Design review of a minibinder against RelE

The target was RelE, the toxin of a bacterial addiction module, with this sequence: MLIIHPSTRFKRSYKRMPAKIKKDFSQKIKVFQKDPFKPSLNTHKLKGKLDEYYSFYLKDGYRVLLDFAGENTVILVNIGSHEDYSKWSR

The starting design was a helical minibinder of 72 residues: MTLEEALRDPELLDRLVEFLIRSRERGSKMARIIIEGLEEMVREGASREELAESIRNAAPFLSRFIAEFLRQ

This is the structural model for those sequences.
């Protein structure tokens, strides 16, 4: 299983997420820890300035920003809506 | 041959999946976690499309094994 480390930025963003999104995250992070590339998550490498990061999907266009930082460690960098996601590149 | 050619051909994809599973114990910690997920997908009856998508997105963590497979 992967070791998950939430960053300070992720924790701040998470507190502001709708309850539905928090619940979806809680379910999907368990899947991710065991099988990070299970197709239902659509875990994928980003392009452009975020091209060292990955992301997986939540409901309603929300996404989690990920850094595969170690041999079995993933840092949760941020969480947000589709619109928040487009702003993370700068 | 390219990875995409192997992923699109049912016979080559089946052989790539088998090769990755047999290679699990030679892998990094991350590669082993990913291959274990692939094994579970096979056990659950995942379609070839699902297996190919998983391998495509995970490819940077499986690159050594993919290169070994494609050299054949």
């Amino acid at each position: 299983m992967l070791i998950i480390h939430p960053s300070t930025r992720f924790k701040r963003s998470y507190k502001r997420m709708p309850a539905k999104i928090k619940k979806d995250f809680s379910q999907k992070i368990k899947v991710f820890q065991k099988d990070p590339f299970k197709p239902s998550l659509n875990t994928h490498k980003l392009k452009g300035k975020l091209d060292e990061y990955y992301s997986f999907y939540l409901k309603d266009g929300y996404r989690v920003l990920l850094d595969f930082a170690g041999e079995n460690t993933v840092i949760l960098v941020n969480i947000g809506s589709h619109e928040d996601y487009s702003k993370w590149s700068r | 041959m390219t990875l995409e050619e192997a992923l699109r051909d049912p016979e080559l994809l089946d052989r790539l999946v088998e090769f990755l599973i047999r290679s699990r114990e030679r892998g990094s910690k991350m590669a082993r976690i990913i291959i274990e997920g692939l094994e579970e997908m096979v056990r659950e009856g995942a379609s070839r499309e699902e297996l190919a998508e998983s391998i495509r997105n995970a490819a940077p963590f499986l690159s050594r094994f993919i290169a070994e497979f494609l050299r054949q």

The site on RelE combined hydrophobic loop residues (Leu2, Pro36, Phe37 and Pro39) with two aromatic strand residues, Tyr54 and Phe68. Its polar groups included Lys34, Lys38, Asn42, Thr43, Glu71 and Asn72. The binder faced this surface with its third and fourth helices. All structures and binding effects reported here came from prediction, not measurement. Each variant carried substitutions in the current lead, the best binder design up to that point.

N57Y+A58S+F61M changed three fourth-helix residues that rested on target Phe37, with binder Phe61 also reaching target Tyr54 and Phe68. Versus the starting design, this variant was predicted to be much the weaker binder. It had no reliable placement on RelE. Disturbed packing around the aromatic residues was a plausible cause, though no single substitution could be blamed.

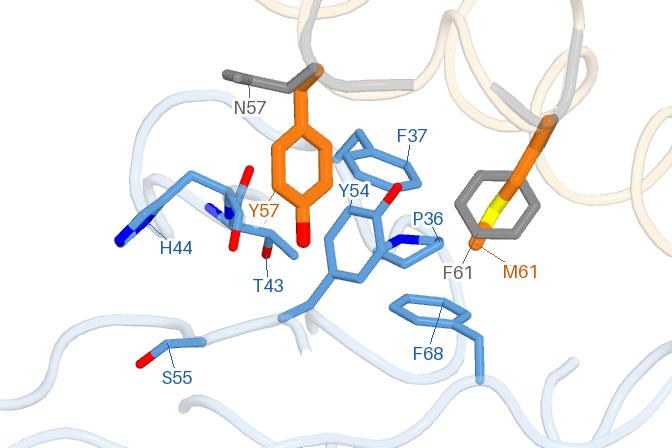
N57Y and F61M are overlaid on the earlier pose near target Phe37, Tyr54 and Phe68, with old side chains gray, new ones orange and target residues blue. The close-ups each come from a single predicted structure, whose polar contacts are dashed; the text counts only contacts that most of the models share.

S54L+P60L+F61L put three leucines in the same helix. Binder Ser54 had hydrogen-bonded to the backbone of target Phe37, Pro60 had grazed target Tyr54, and Phe61 had met the three aromatics. With these substitutions included, the binder was expected to fall far behind the lead. Its position was uncertain, perhaps because leucine could supply neither serine's hydroxyl nor phenylalanine's flat ring.

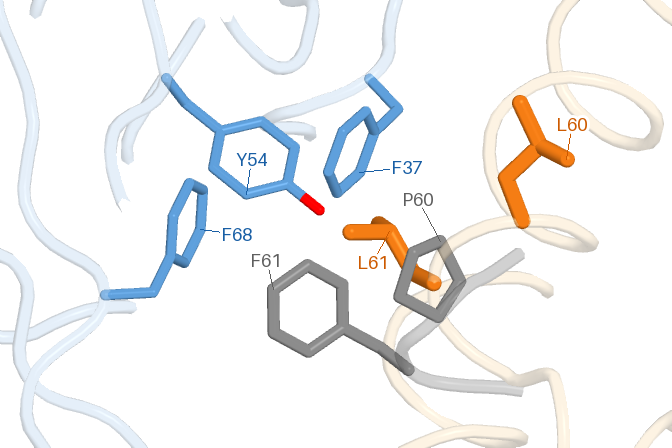
F61L and P60L are overlaid on the earlier pose near target Phe37, Tyr54 and Phe68.

I34T replaced a third-helix isoleucine that lay against target Phe37. Predicted affinity was sharply reduced. No dependable binding mode emerged, suggesting that the smaller, more polar threonine fitted poorly among the neighbors it had in this design.

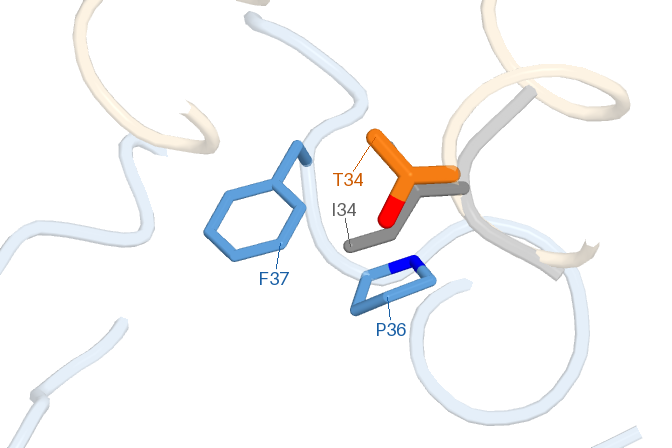
I34T is shown beside target Pro36 and Phe37.

A58L enlarged the fourth-helix alanine touching target Phe37. Versus the current lead, it was modelled as a far weaker binder. Its contacts could not be trusted, and the likely problem was too little room for leucine.

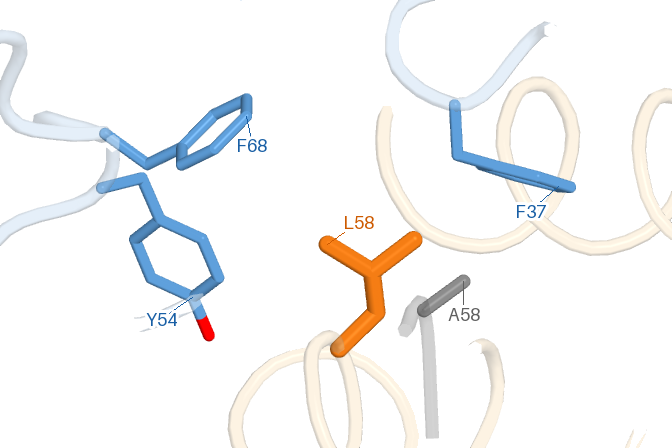
A58L is shown with target Phe37, Tyr54 and Phe68.

M30P+N57F+F65P altered both contacting helices. Binder Met30 had touched target Leu2, Phe68, Glu71 and Asn72, sharing a backbone hydrogen bond with Glu71. Binder Asn57 had met target Phe37, while Phe65 had no lasting contact. With this set, the binder was predicted to trail the lead badly. It found no clear pose, possibly because proline, lacking a backbone NH, distorted the helices.

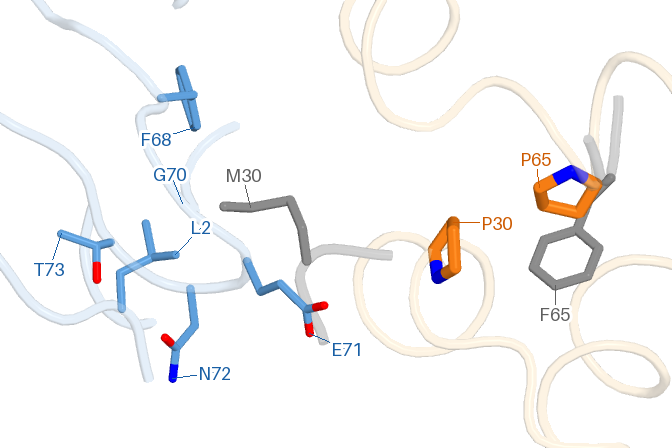
M30P and F65P are overlaid on the earlier pose near target Leu2, Phe68 and Glu71.

I33V+E44G+A58L trimmed an isoleucine touching target Leu2 and Asn72, removed a glutamate paired with target Lys38, and enlarged the alanine on target Phe37. Computed affinity fell steeply. The complex was poorly defined, and since A58L had done that alone, little could be learned about its companions.

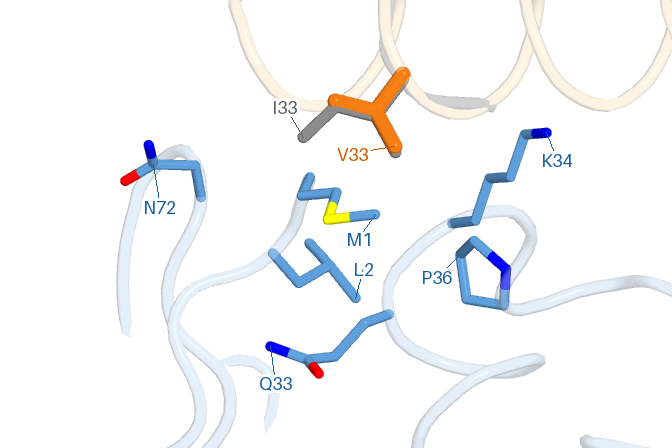
I33V is overlaid on the earlier pose near target Leu2, Pro36 and Asn72.

K29R+E40I+A58G replaced a lysine against target Glu71 and Asn72, a glutamate brushing target Lys34, and the alanine on target Phe37. Against the current lead, this was predicted to be a much weaker binder. No firm placement was found. Glycine may have cost both a packing methyl group and helix stability, but its effect was not isolated.

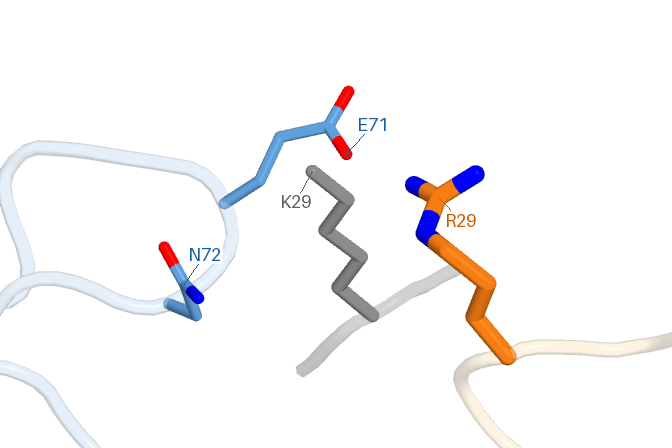
K29R is overlaid on the earlier pose near target Glu71 and Asn72.

M30P alone replaced the third-helix methionine that spanned target Leu2 and Phe68. With it included, the binder was expected to underperform the lead by a wide margin. The pose was again unreliable, so this proline sufficed to upset the model, probably by constraining the backbone and shortening the side chain's reach.

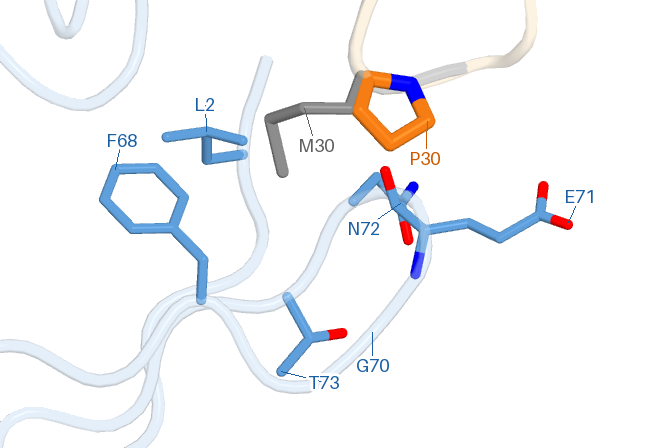
M30P is overlaid on the earlier pose near target Leu2, Phe68, Glu71 and Asn72.

K29F+E53Q+F65L changed the third-helix lysine against target Glu71 and Asn72, plus two fourth-helix residues without steady contacts. Predicted affinity improved, and this variant became the current lead. Binder Phe29 lay against target Asn72, while Gln53 touched target Pro39 and hydrogen-bonded to target Asn42. Binder Leu65 stayed out of the interface.

Elsewhere, binder Met30 lost its hydrogen bond to target Glu71 and its contact with target Asn72, and binder Ile33 shifted from target Leu2 to Pro36. The broad ring and the new amide, which can both donate and accept hydrogen bonds, may together have outweighed those losses.

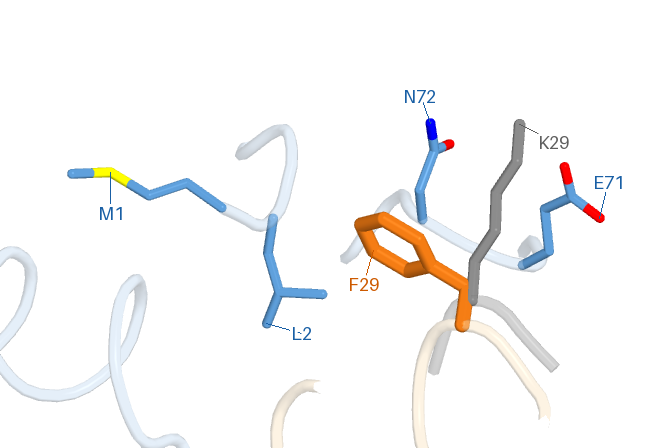
K29F is shown with target Met1, Leu2, Glu71 and Asn72.

I33V+A58L+P60Q altered residues that touched target Pro36, Phe37 and, faintly, Tyr54, respectively. Versus the new lead, the variant was modelled as far weaker. It could not be placed with confidence, consistent with leucine again crowding target Phe37.

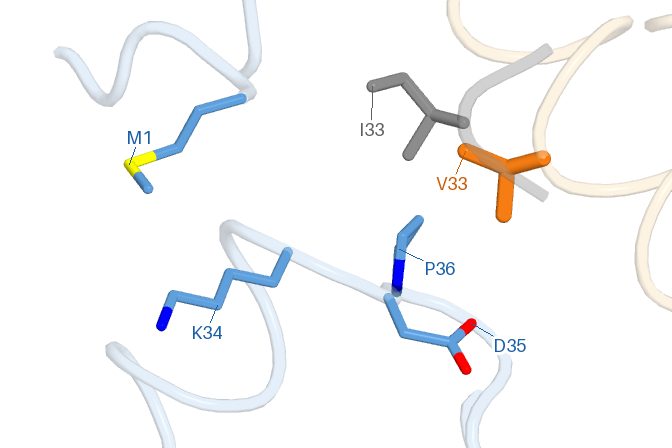
I33V is shown near target Met1, Lys34 and Pro36.

M30V shortened the methionine resting on target Leu2 and Phe68. With this substitution alone, the binder was predicted to lag well behind the lead. Binder Val30 only skimmed target Leu2 and Glu71, although binder Ile33 picked up target Met1. Losing the contact with target Phe68 probably mattered here.

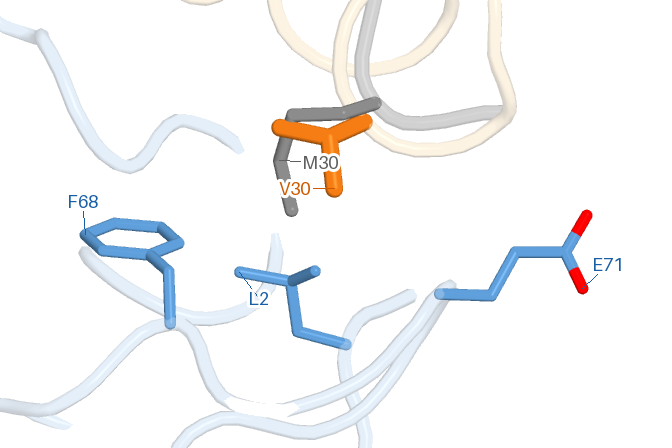
M30V is shown with target Leu2, Phe68 and Glu71.

G37F+A58G+P60G replaced binder Gly37, in slight contact with target Asp35, along with the alanine on target Phe37 and the proline near target Tyr54. Modelled affinity was greatly reduced. No convincing complex formed, perhaps because the added ring crowded the target loop or two glycines loosened the fourth helix.

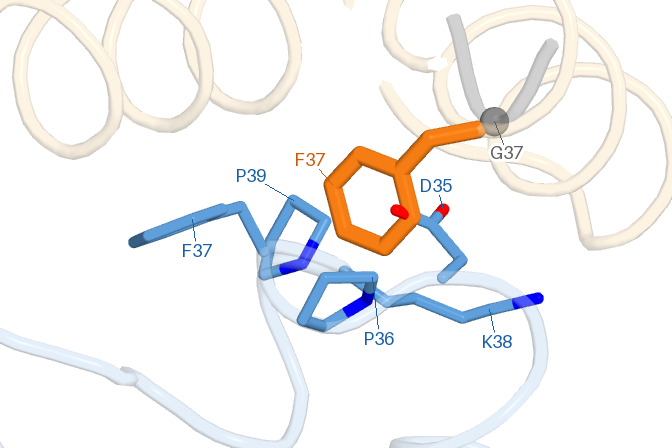
G37F is overlaid on the earlier pose near target Asp35, Pro36 and Phe37.

I33F+M41W+F61V enlarged the third-helix residues on target Pro36 and Pro39 and shrank the phenylalanine among the target's aromatics. Compared with the current lead, it was predicted to bind far more weakly. Its placement was doubtful, and either excess bulk or lost aromatic packing could have been responsible.

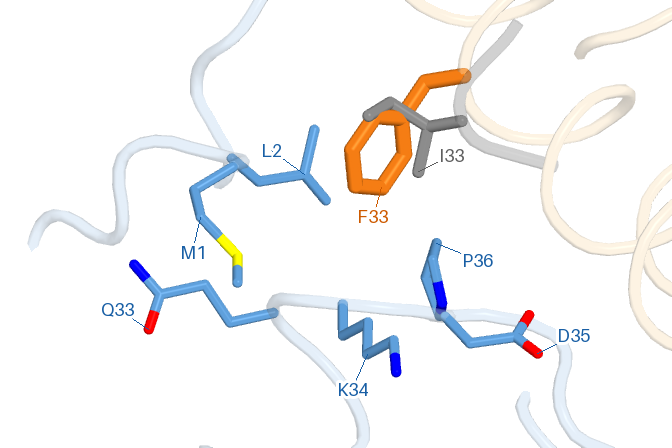
I33F is shown near target Met1, Leu2 and Pro36.

M30Q+E44N+N57M replaced the methionine on target Leu2 and Phe68 and the glutamate bridging to target Lys38. It also removed binder Asn57, which by then touched target Phe37 and His44 and hydrogen-bonded to the backbone of target Thr43. Carrying these changes, the binder was expected to fall far short of the lead. No trustworthy pose remained, plausibly because a polar group faced a hydrophobic patch while a hydrophobic one displaced a hydrogen bond.

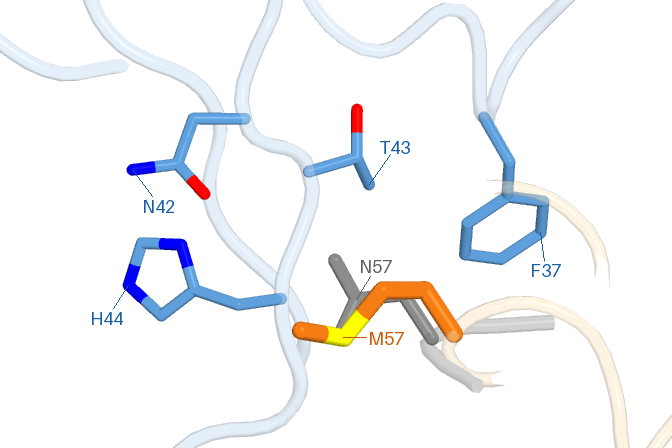
N57M is shown with target Phe37, Asn42, Thr43 and His44.

A6V+M30V+I34T changed a first-helix alanine outside the interface, the methionine on target Leu2 and Phe68, and the isoleucine on target Phe37. Predicted affinity improved, making this the current lead. Binder Val30 now reached target Phe68, and Thr34 kept contact with target Phe37. Binder Phe29 and Ile33 both gained target Leu2, and binder Ser54 gained target Pro39. Binder Glu44 lost its salt bridge, and Glu50 left target Pro39.

M30V and I34T had each been strongly unfavorable alone, the latter in the starting design. Shrinking both residues, a helical turn apart, may have let the helix settle differently, though A6V or the inherited substitutions could also have contributed.

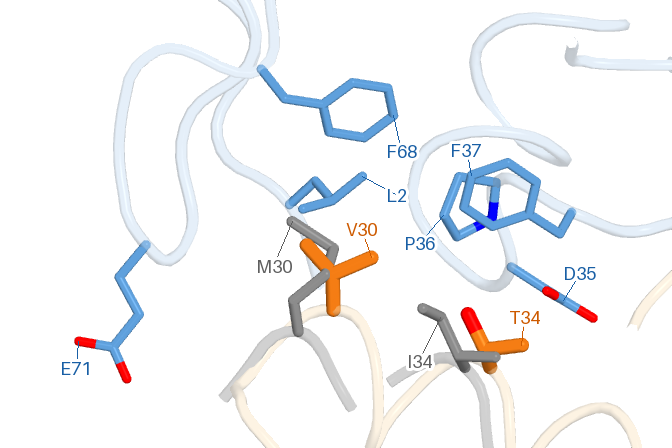
M30V and I34T are shown with target Leu2, Phe37 and Phe68.

E25G replaced a binder loop glutamate that had no stable contact with RelE. Versus the current lead, this variant was predicted to be the stronger binder, and it was kept. Binder Gly25 made no steady contact either, but Glu50 regained target Pro39 and Thr34 lost target Phe37. These contacts did not clearly explain the gain, which may have come from a more flexible loop.

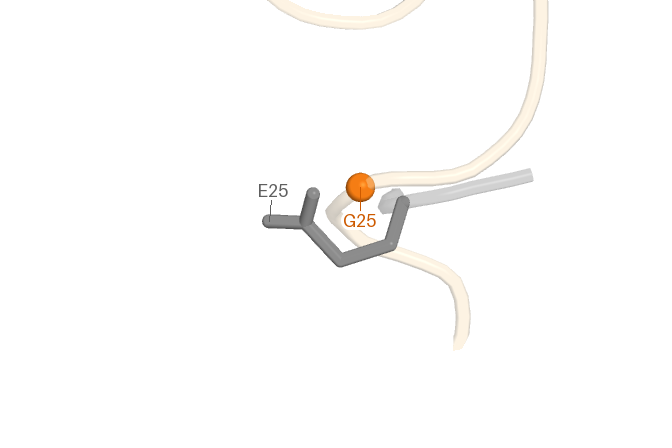
E25G is shown with no target residue close enough to draw.

The best design carried A6V+E25G+K29F+M30V+I34T+E53Q+F65L. It had a confidently modelled interface and was predicted to bind far better than the start.

Its sequence was: MTLEEVLRDPELLDRLVEFLIRSRGRGSFVARITIEGLEEMVREGASREELAQSIRNAAPFLSRLIAEFLRQ

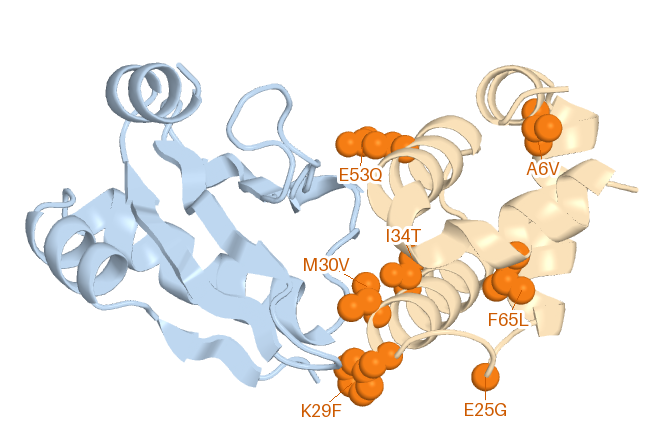
The final complex is shown with the target pale blue, the binder pale orange and side chains that differ from the start as orange spheres.

Overall, the predictions favored a fourth helix fitted closely around target Phe37, with a small alanine at binder position 58 and a phenylalanine at 61 that also reached target Tyr54 and Phe68. Neutral polar side chains suited the adjoining target loop. Binder Gln53, Ser54 and Asn57 hydrogen-bonded to the backbones of target Pro39, Phe37 and Thr43, respectively, and both amides also engaged target Asn42. Among these binder positions, only 58 was varied alone.

On the third helix, the favored design used hydrophobic side chains: Phe29 and Ile33 on target Leu2, Val30 on target Phe68, and Met41 on target Pro39. Binder Glu40 added a salt bridge to target Lys34. Binder Val30 and Thr34 were favored only when introduced together, alongside Val6. The predictions argued against proline at binder position 30 and added bulk at 58 and, less directly, against glycine at 58, losing the ring at 61, or putting hydrophobic residues at 54 and 57.